The surface this binder covers is a patch of methionines and phenylalanines, spread across strands and loops and bordered by arginines and lysines. It belongs to our target, a TfoX N-terminal domain-containing protein from Rhodobacterales. All structures and binding effects here are computed, not measured, and may be mistaken.

Target sequence: MAYDEGLAELLRSDLSELGDVAEKKMFGGLCFMVGGHMTCLASADHGMVRVGKQAEAAALEIAGVSPMQRTGRRMPGFVEVTPEALADDRIRADLLAMALAFVRSLPPK

Starting minibinder, 92 residues: SERERIKRVIRKLIDDAHFKIVSIYQDAATLTREELEEDVRYALSFLSDLKSEIKALGPDPDMDEYAEKYRRYAEAVEKLAAGSTEGVEELL

Co-folded model of the target and the binder:
């Protein structure tokens, strides 16, 4: 399983105070599940953050954030984040706040 | 080799289909009908490519595994498209 341990640790650290966080090696990286929901992921060379379809446009205005695609298909509600942007404490906190707001609006799994 | 290349593509498509279907499953209670239909179209697009690549691979020791994942994921999408989450988690 290939993922950047530094990116994973950045995400892990920001989520460390939450209850009900699980880490799963899935989807080509290390996926963080909050309340059973996919929330963010560290891959080998980027981060992924699930901000939800309504917040995607706002997230895309942030430097280093782009629409997520897999095998040439858009993944609405998900954004890809460069390592540099994910390493920026403010950008990472803003993106994770969006992600947590979204997944907390969903029923627990 | 060409066989190894096709198998890498198959595994990638399995991962992508899985990712998309899990996302639909998790959002099921909050998706509008229009959003559900769009997401299902993306999932079906992955599965269509997966089916084509499995066919292109031909006979292979891993064929049963790939075909089983295709069948499970296709069933999951069918259930989600019909507005049901019953039995979906077991397919994922």
């Amino acid at each position: 399983m290939a993922y950047d341990e530094g990116l994973a640790e950045l995400l892990r650290s920001d989520l460390s105070e939450l209850g009900d966080v699980a880490e799963k090696k899935m989807f080509g990286g290390l996926c963080f599940m909050v309340g059973g929901h996919m929330t963010c992921l560290a891959s080998a060379d980027h981060g992924m953050v699930r901000v939800g379809k309504q917040a995607e446009a706002a997230a895309l205005e942030i430097a280093g954030v782009s629409p997520m695609q897999r095998t040439g298909r858009r993944m609405p509600g998900f954004v890809e984040v460069t390592p540099e942007a994910l390493a920026d404490d403010r950008i990472r906190a803003d993106l994770l706040a969006m992600a947590l707001a979204f997944v907390r609006s969903l029923p627990p799994k | 080799s060409e066989r190894e290349r096709i198998k890498r593509v198959i595994r990638k498509l399995i991962d992508d289909a899985h990712f998309k279907i899990v996302s639909i499953y998790q959002d099921a209670a909050t998706l509008t009908r229009e959003e559900l239909e769009e997401d299902v179209r993306y999932a079906l697009s992955f599965l269509s490519d997966l089916k084509s690549e499995i066919k292109a691979l031909g006979p292979d020791p891993d064929m049963d595994e790939y075909a089983e994942k295709y069948r499970r994921y296709a069933e999951a999408v069918e259930k989600l498209a019909a507005g049901s989450t019953e039995g979906v988690e077991e397919l994922l």

The binder's first helix crosses target F27, M38, M75 and F78, while its second runs past target K53 and R73. We compare each mutant with the template, the best design so far, beginning with this starting sequence.

Binder S45, in the second helix, lies against target R73 and hydrogen-bonds to it. How would you characterise the outcome of S45N?

Prediction: Impaired binding. The mutant cannot be placed reliably on the target, so its contacts are unknown. Perhaps the larger amide cannot reproduce serine's close hydrogen bonding. We keep S45.

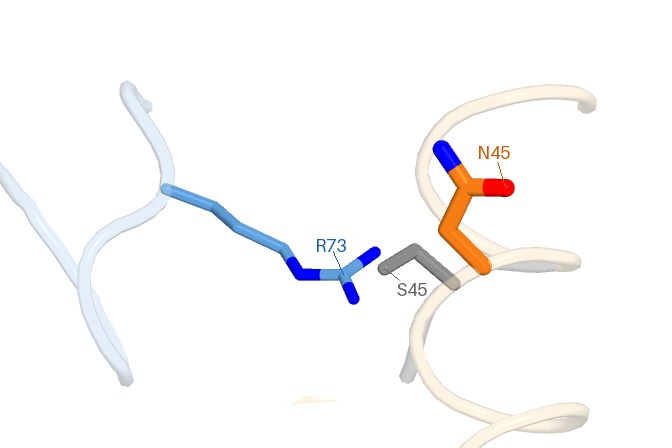
S45N beside target R73, with the old side chain in gray, the new one in orange and the target in blue. Each close-up shows one of several predicted models, with close polar atoms joined by dashes; the text follows the consensus of the predictions, so the two can differ.

Next door, binder F46 rests against target R70, R73 and M75. Does F46W reduce binding?

Prediction: Yes, it reduces it. No dependable bound arrangement emerges. A plausible reading is that tryptophan's double ring is too bulky for the space between the arginines and the methionine. F46 stays.

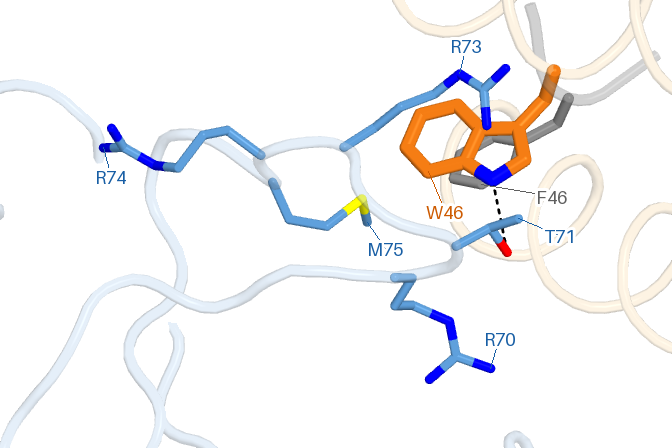
F46W with target R70, T71, R73, R74 and M75.

In the first helix, binder D27 forms a salt bridge with target R50. What is the binding outcome of D27E?

Prediction: A large improvement. Glutamate keeps the bridge to R50 and also touches target F102. Its extra methylene probably supplies reach and some nonpolar contact without giving up the charge. D27E enters the template.

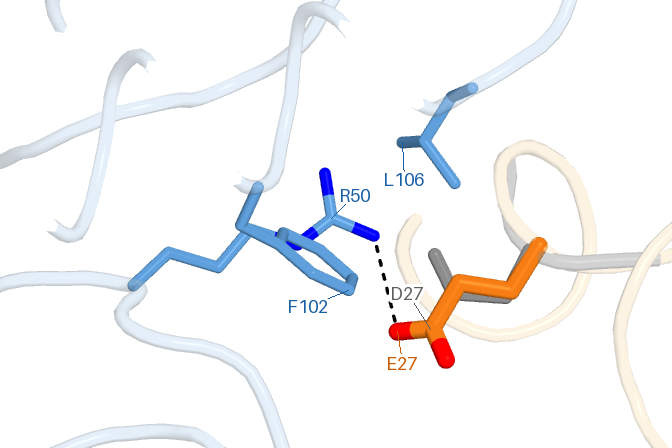
D27E with target R50, F102 and L106.

Binder T30, in the loop after the first helix, only grazes target L106 and P107. True or false: would T30I cost the binder some of its binding?

Prediction: False; it gains binding. Isoleucine settles against target F102 and L106. Both are hydrophobic, so a larger, fully nonpolar side chain likely suits them better than threonine does. The template now carries D27E/T30I.

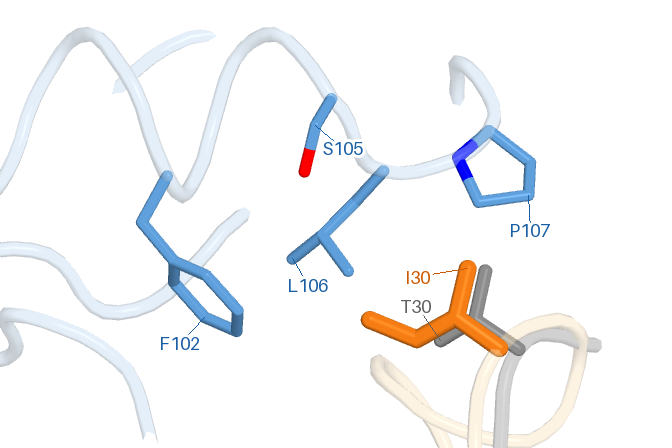
T30I with target F102, S105, L106 and P107.

Binder V9, early in the first helix, makes no consistent contact with the target. Should we expect V9Y to keep, gain or lose binding?

Prediction: Likely to keep it. Tyrosine is long enough to reach target T71, but this touch at the rim apparently adds little. A new contact need not mean a better design, and the template retains V9.

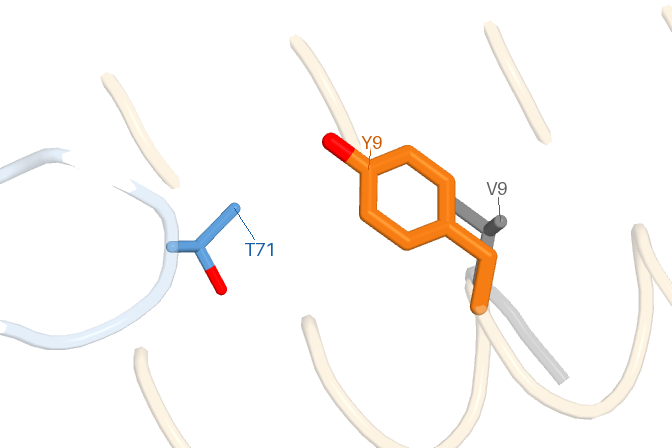
V9Y with target T71.

Binder F19, in the middle of the first helix, is surrounded by target F27, M38, M48, M68, R70, M75 and F78. Suppose you are deciding whether to order F19L: does it bind better or worse than the template?

Prediction: Far worse; binding drops sharply. The modelling finds no convincing way to seat this mutant. Leucine is hydrophobic too, but it probably cannot fill this methionine-rich pocket as a broad, flat ring does. We keep F19.

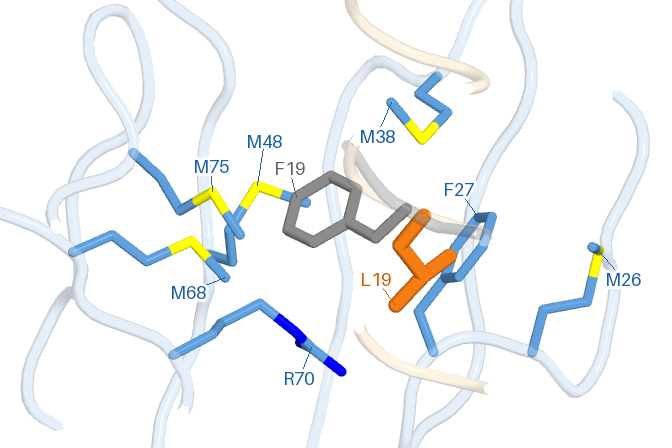
F19L laid onto the earlier design's pose, with target M26, F27, M38, M48, M68, R70 and M75.

In the second helix, binder E35 leans on target K53. How would you characterise the outcome of E35D?

Prediction: Essentially unchanged binding. Aspartate still touches K53 and carries the same charge, which suggests that the length of the acid matters little here. The template keeps E35.

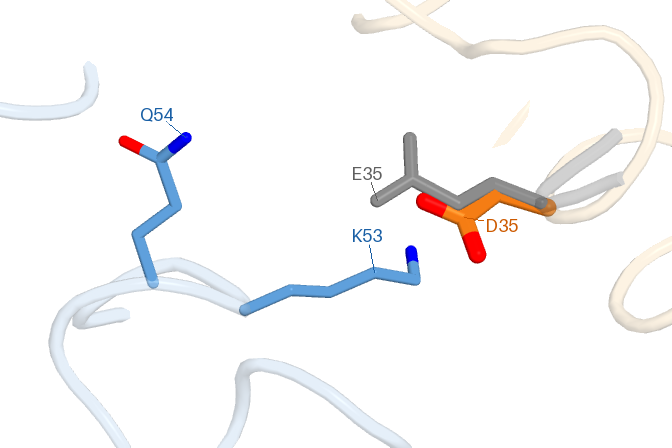
E35D with target K53 and Q54.

Return to binder F19, with its ring among target F27, F78, R70 and the cluster of methionines. Does F19I reduce binding?

Prediction: Yes, it reduces it greatly. Isoleucine touches target M26, M38, M48, M75 and F78, but misses F27, M68 and R70, and the binder shifts. Binder D16 loses its hydrogen bond to target T71, and binder H18 leaves target F27. Binder K12 also moves away from the like charge of target R70, apparently too small a relief to compensate. Together, the leucine and isoleucine mutants suggest that the ring's size and shape position the whole helix. F19 stays.

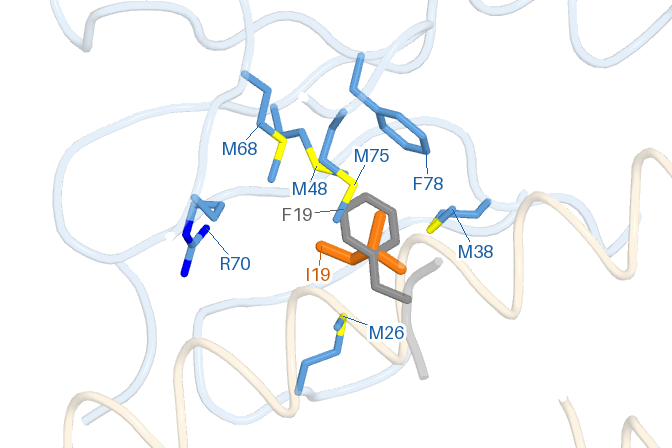
F19I with target M26, M38, M48, M68, R70, M75 and F78.

One turn along the helix, binder V22 touches target M38. What is the binding outcome of V22I?

Prediction: No meaningful shift. Isoleucine meets the same methionine, so there seems to be room for an extra carbon but little reward for it. We retain V22.

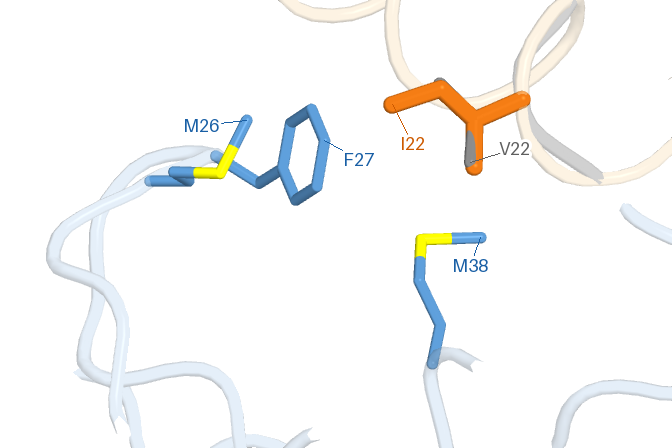
V22I with target M26, F27 and M38.

Binder Q26, late in the first helix, lies against target H37 and hydrogen-bonds to target R50 and to the backbone of G36 and M38. True or false: would Q26E cost some binding?

Prediction: False; binding is retained. Glutamate keeps the contact with H37 and the bond to the M38 backbone, loses the bond to G36, and forms salt bridges with target R50 and K109. The new charge pairs may roughly offset the loss of the amide's hydrogen-bond donor. Q26 remains in the template.

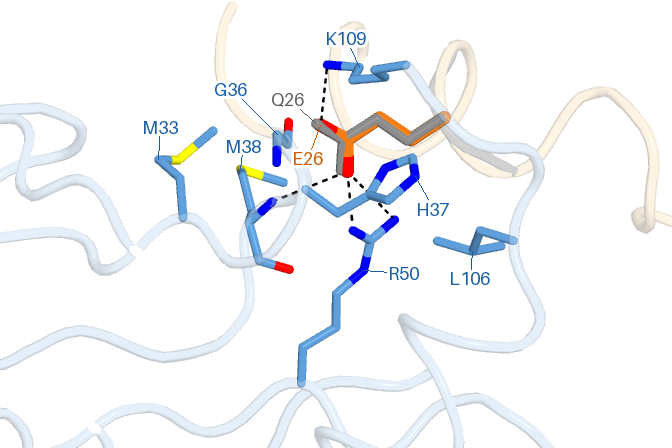
Q26E with target M33, G36, H37, M38, R50, L106 and K109.

In the second helix, binder Y42 lies against target R73 and P76. Is Y42S expected to keep, gain or lose binding?

Prediction: Likely to lose binding, by a wide margin. There is no trustworthy model of this complex to inspect. Serine may offer too little surface to the target's loop, although one substitution cannot tell us which features of a side chain matter here. The mutation is not carried forward.

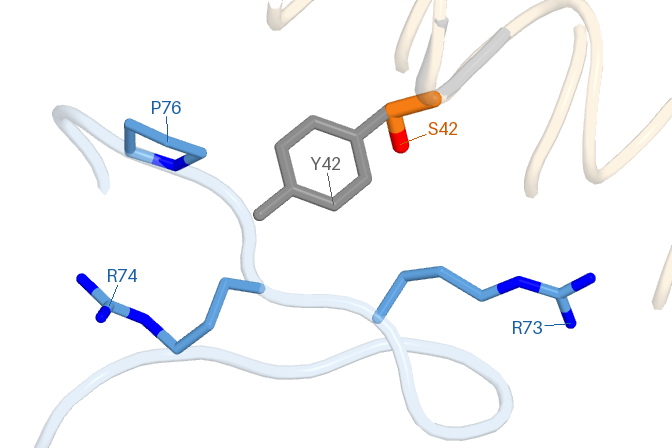
Y42S laid onto the earlier design's pose, with target R73, R74 and P76.

In the current template, binder E27 forms salt bridges with both R50 and K53 of the target and touches F102. If you order E27L, should you expect better or worse binding?

Prediction: Much worse; binding drops steeply. Where the mutant would sit is uncertain. Leucine could in principle meet F102, but it cannot pair with either positive charge. With aspartate also ranking below glutamate, the position appears to reward charge and reach together. We keep E27.

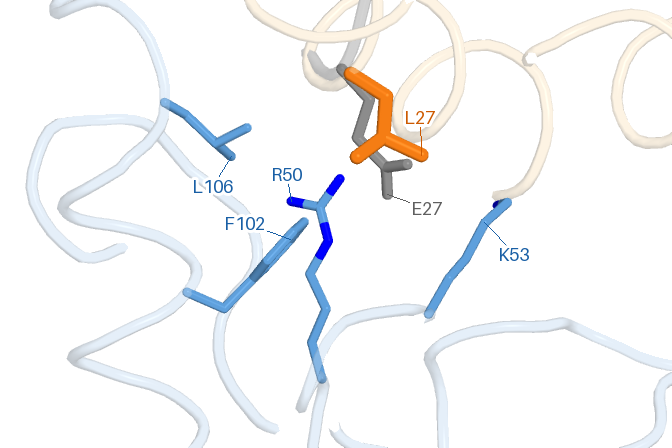
E27L laid onto the earlier design's pose, with target R50, K53, F102 and L106.

Consider binder Y42 again, in contact with target R73 and P76. How would you characterise the outcome of Y42T?

Prediction: Improved binding. Threonine touches R73 and gives up P76, so the aromatic ring appears dispensable. Its methyl group may provide packing that serine lacks, but the contacts do not explain why it outranks tyrosine. The template becomes D27E/T30I/Y42T.

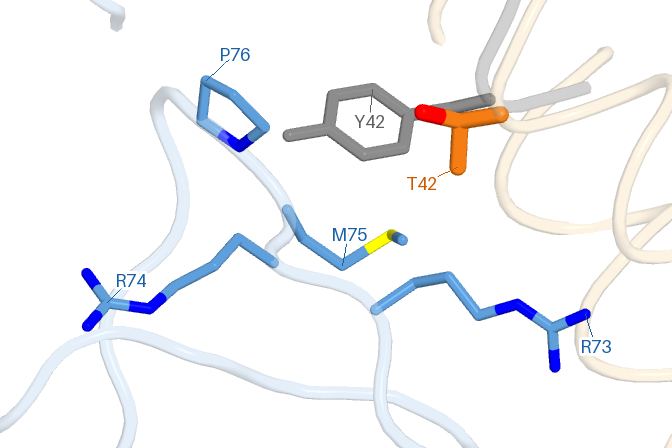
Y42T with target R73, R74, M75 and P76.

Binder Y25, in the first helix, rests against K109, the target's last residue, and hydrogen-bonds to it. Does Y25F reduce binding?

Prediction: Yes, it reduces it severely. The calculation gives no reliable placement for the mutant. Since only the hydroxyl is removed, the lost hydrogen bond to K109 is the likeliest cause. Y25 stays.

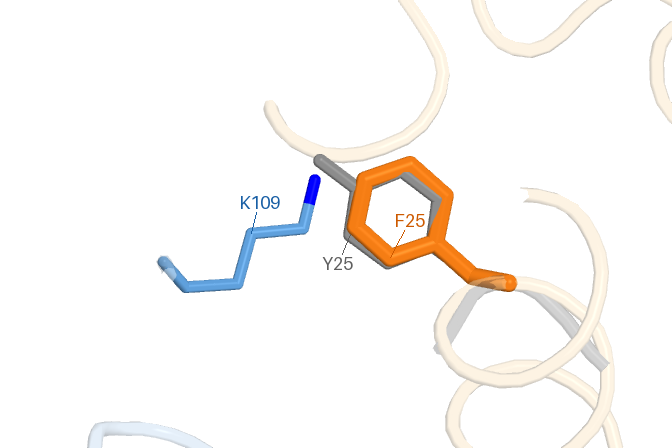
Y25F laid onto the earlier design's pose, with target K109.

In the second helix, binder D49 makes a salt bridge with target R73. What is the binding outcome of D49E?

Prediction: No meaningful shift. Glutamate makes the same bridge. Unlike at binder position 27, the longer acid finds no additional partner, which may be why it brings no benefit. We retain D49.

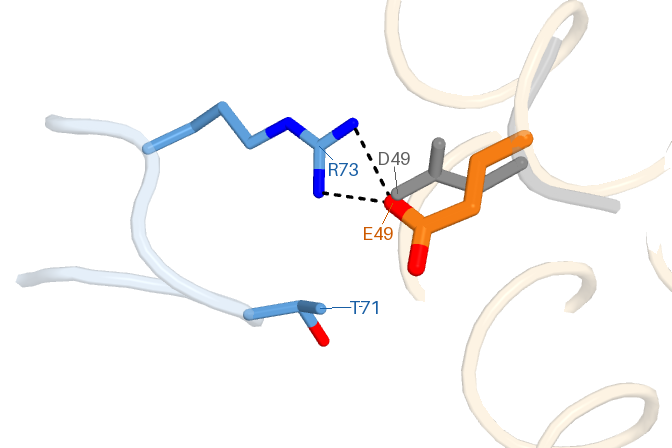
D49E with target T71 and R73.

Binder D16, in the first helix, forms a salt bridge with target R70 and a hydrogen bond with target T71. True or false: would D16P cost the binder some of its binding?

Prediction: True, some binding is lost. Proline touches target F27 and R70 but makes neither polar interaction. Nearby, binder H18 parts from target F27, and binder K12 loses its hydrogen bond to target T71 while escaping the like charge of R70. Farther off, binder Q26 and S45 gain packing against target R50 and R73 respectively, and binder E89 gains a salt bridge to target K109. The lost polar bonds, perhaps with proline's strain on the helix, seem to outweigh these gains. We keep D16.

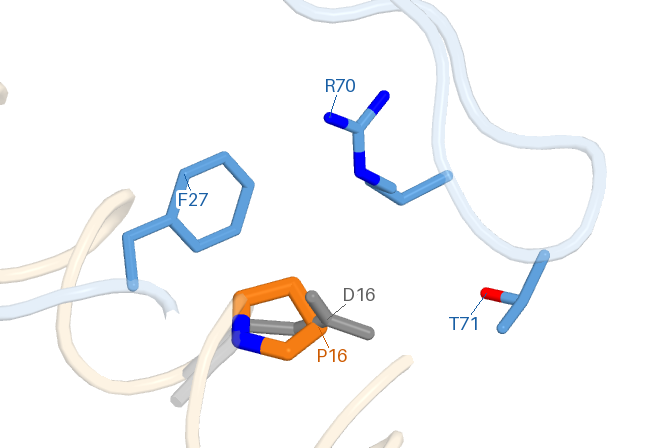
D16P with target F27, R70 and T71.

The best design of the series is therefore D27E/T30I/Y42T. It is predicted to bind far better than the starting design, and its interface is modelled with confidence.

Final sequence: SERERIKRVIRKLIDDAHFKIVSIYQEAAILTREELEEDVRTALSFLSDLKSEIKALGPDPDMDEYAEKYRRYAEAVEKLAAGSTEGVEELL

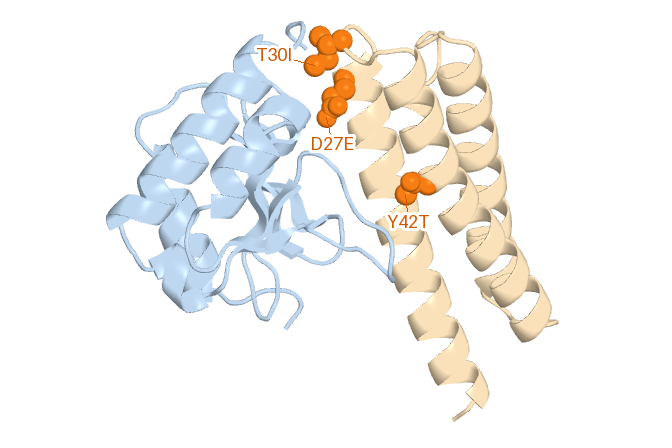
The final complex, with the target in pale blue, the binder in pale orange and the side chains of D27E/T30I/Y42T as orange spheres.

So what does this target want from a binder? At the centre, the predictions favor phenylalanine at binder position 19, seated among the target's methionines and aromatic rings. Around it, they favor polar partners for the positively charged rim: glutamate at 27 for target R50 and K53, tyrosine with its hydroxyl at 25 for target K109, and aspartate at 16 for target R70 and T71. In the binder's loop, they prefer hydrophobic isoleucine at 30 against target F102 and L106. Along the second helix, they favor threonine at 42, serine at 45 and phenylalanine at 46, all gathered around target R73.

Binder positions 9, 22, 26, 35 and 49 accept the one substitution tried at each with little predicted change. The predictions weigh against leucine or isoleucine at 19, removing the hydroxyl at 25 or the charge at 27, proline at 16, and the larger side chains tried at 45 and 46. They also disfavor serine at 42, just one methyl group from the preferred threonine, so even close chemical relatives deserve to be judged separately.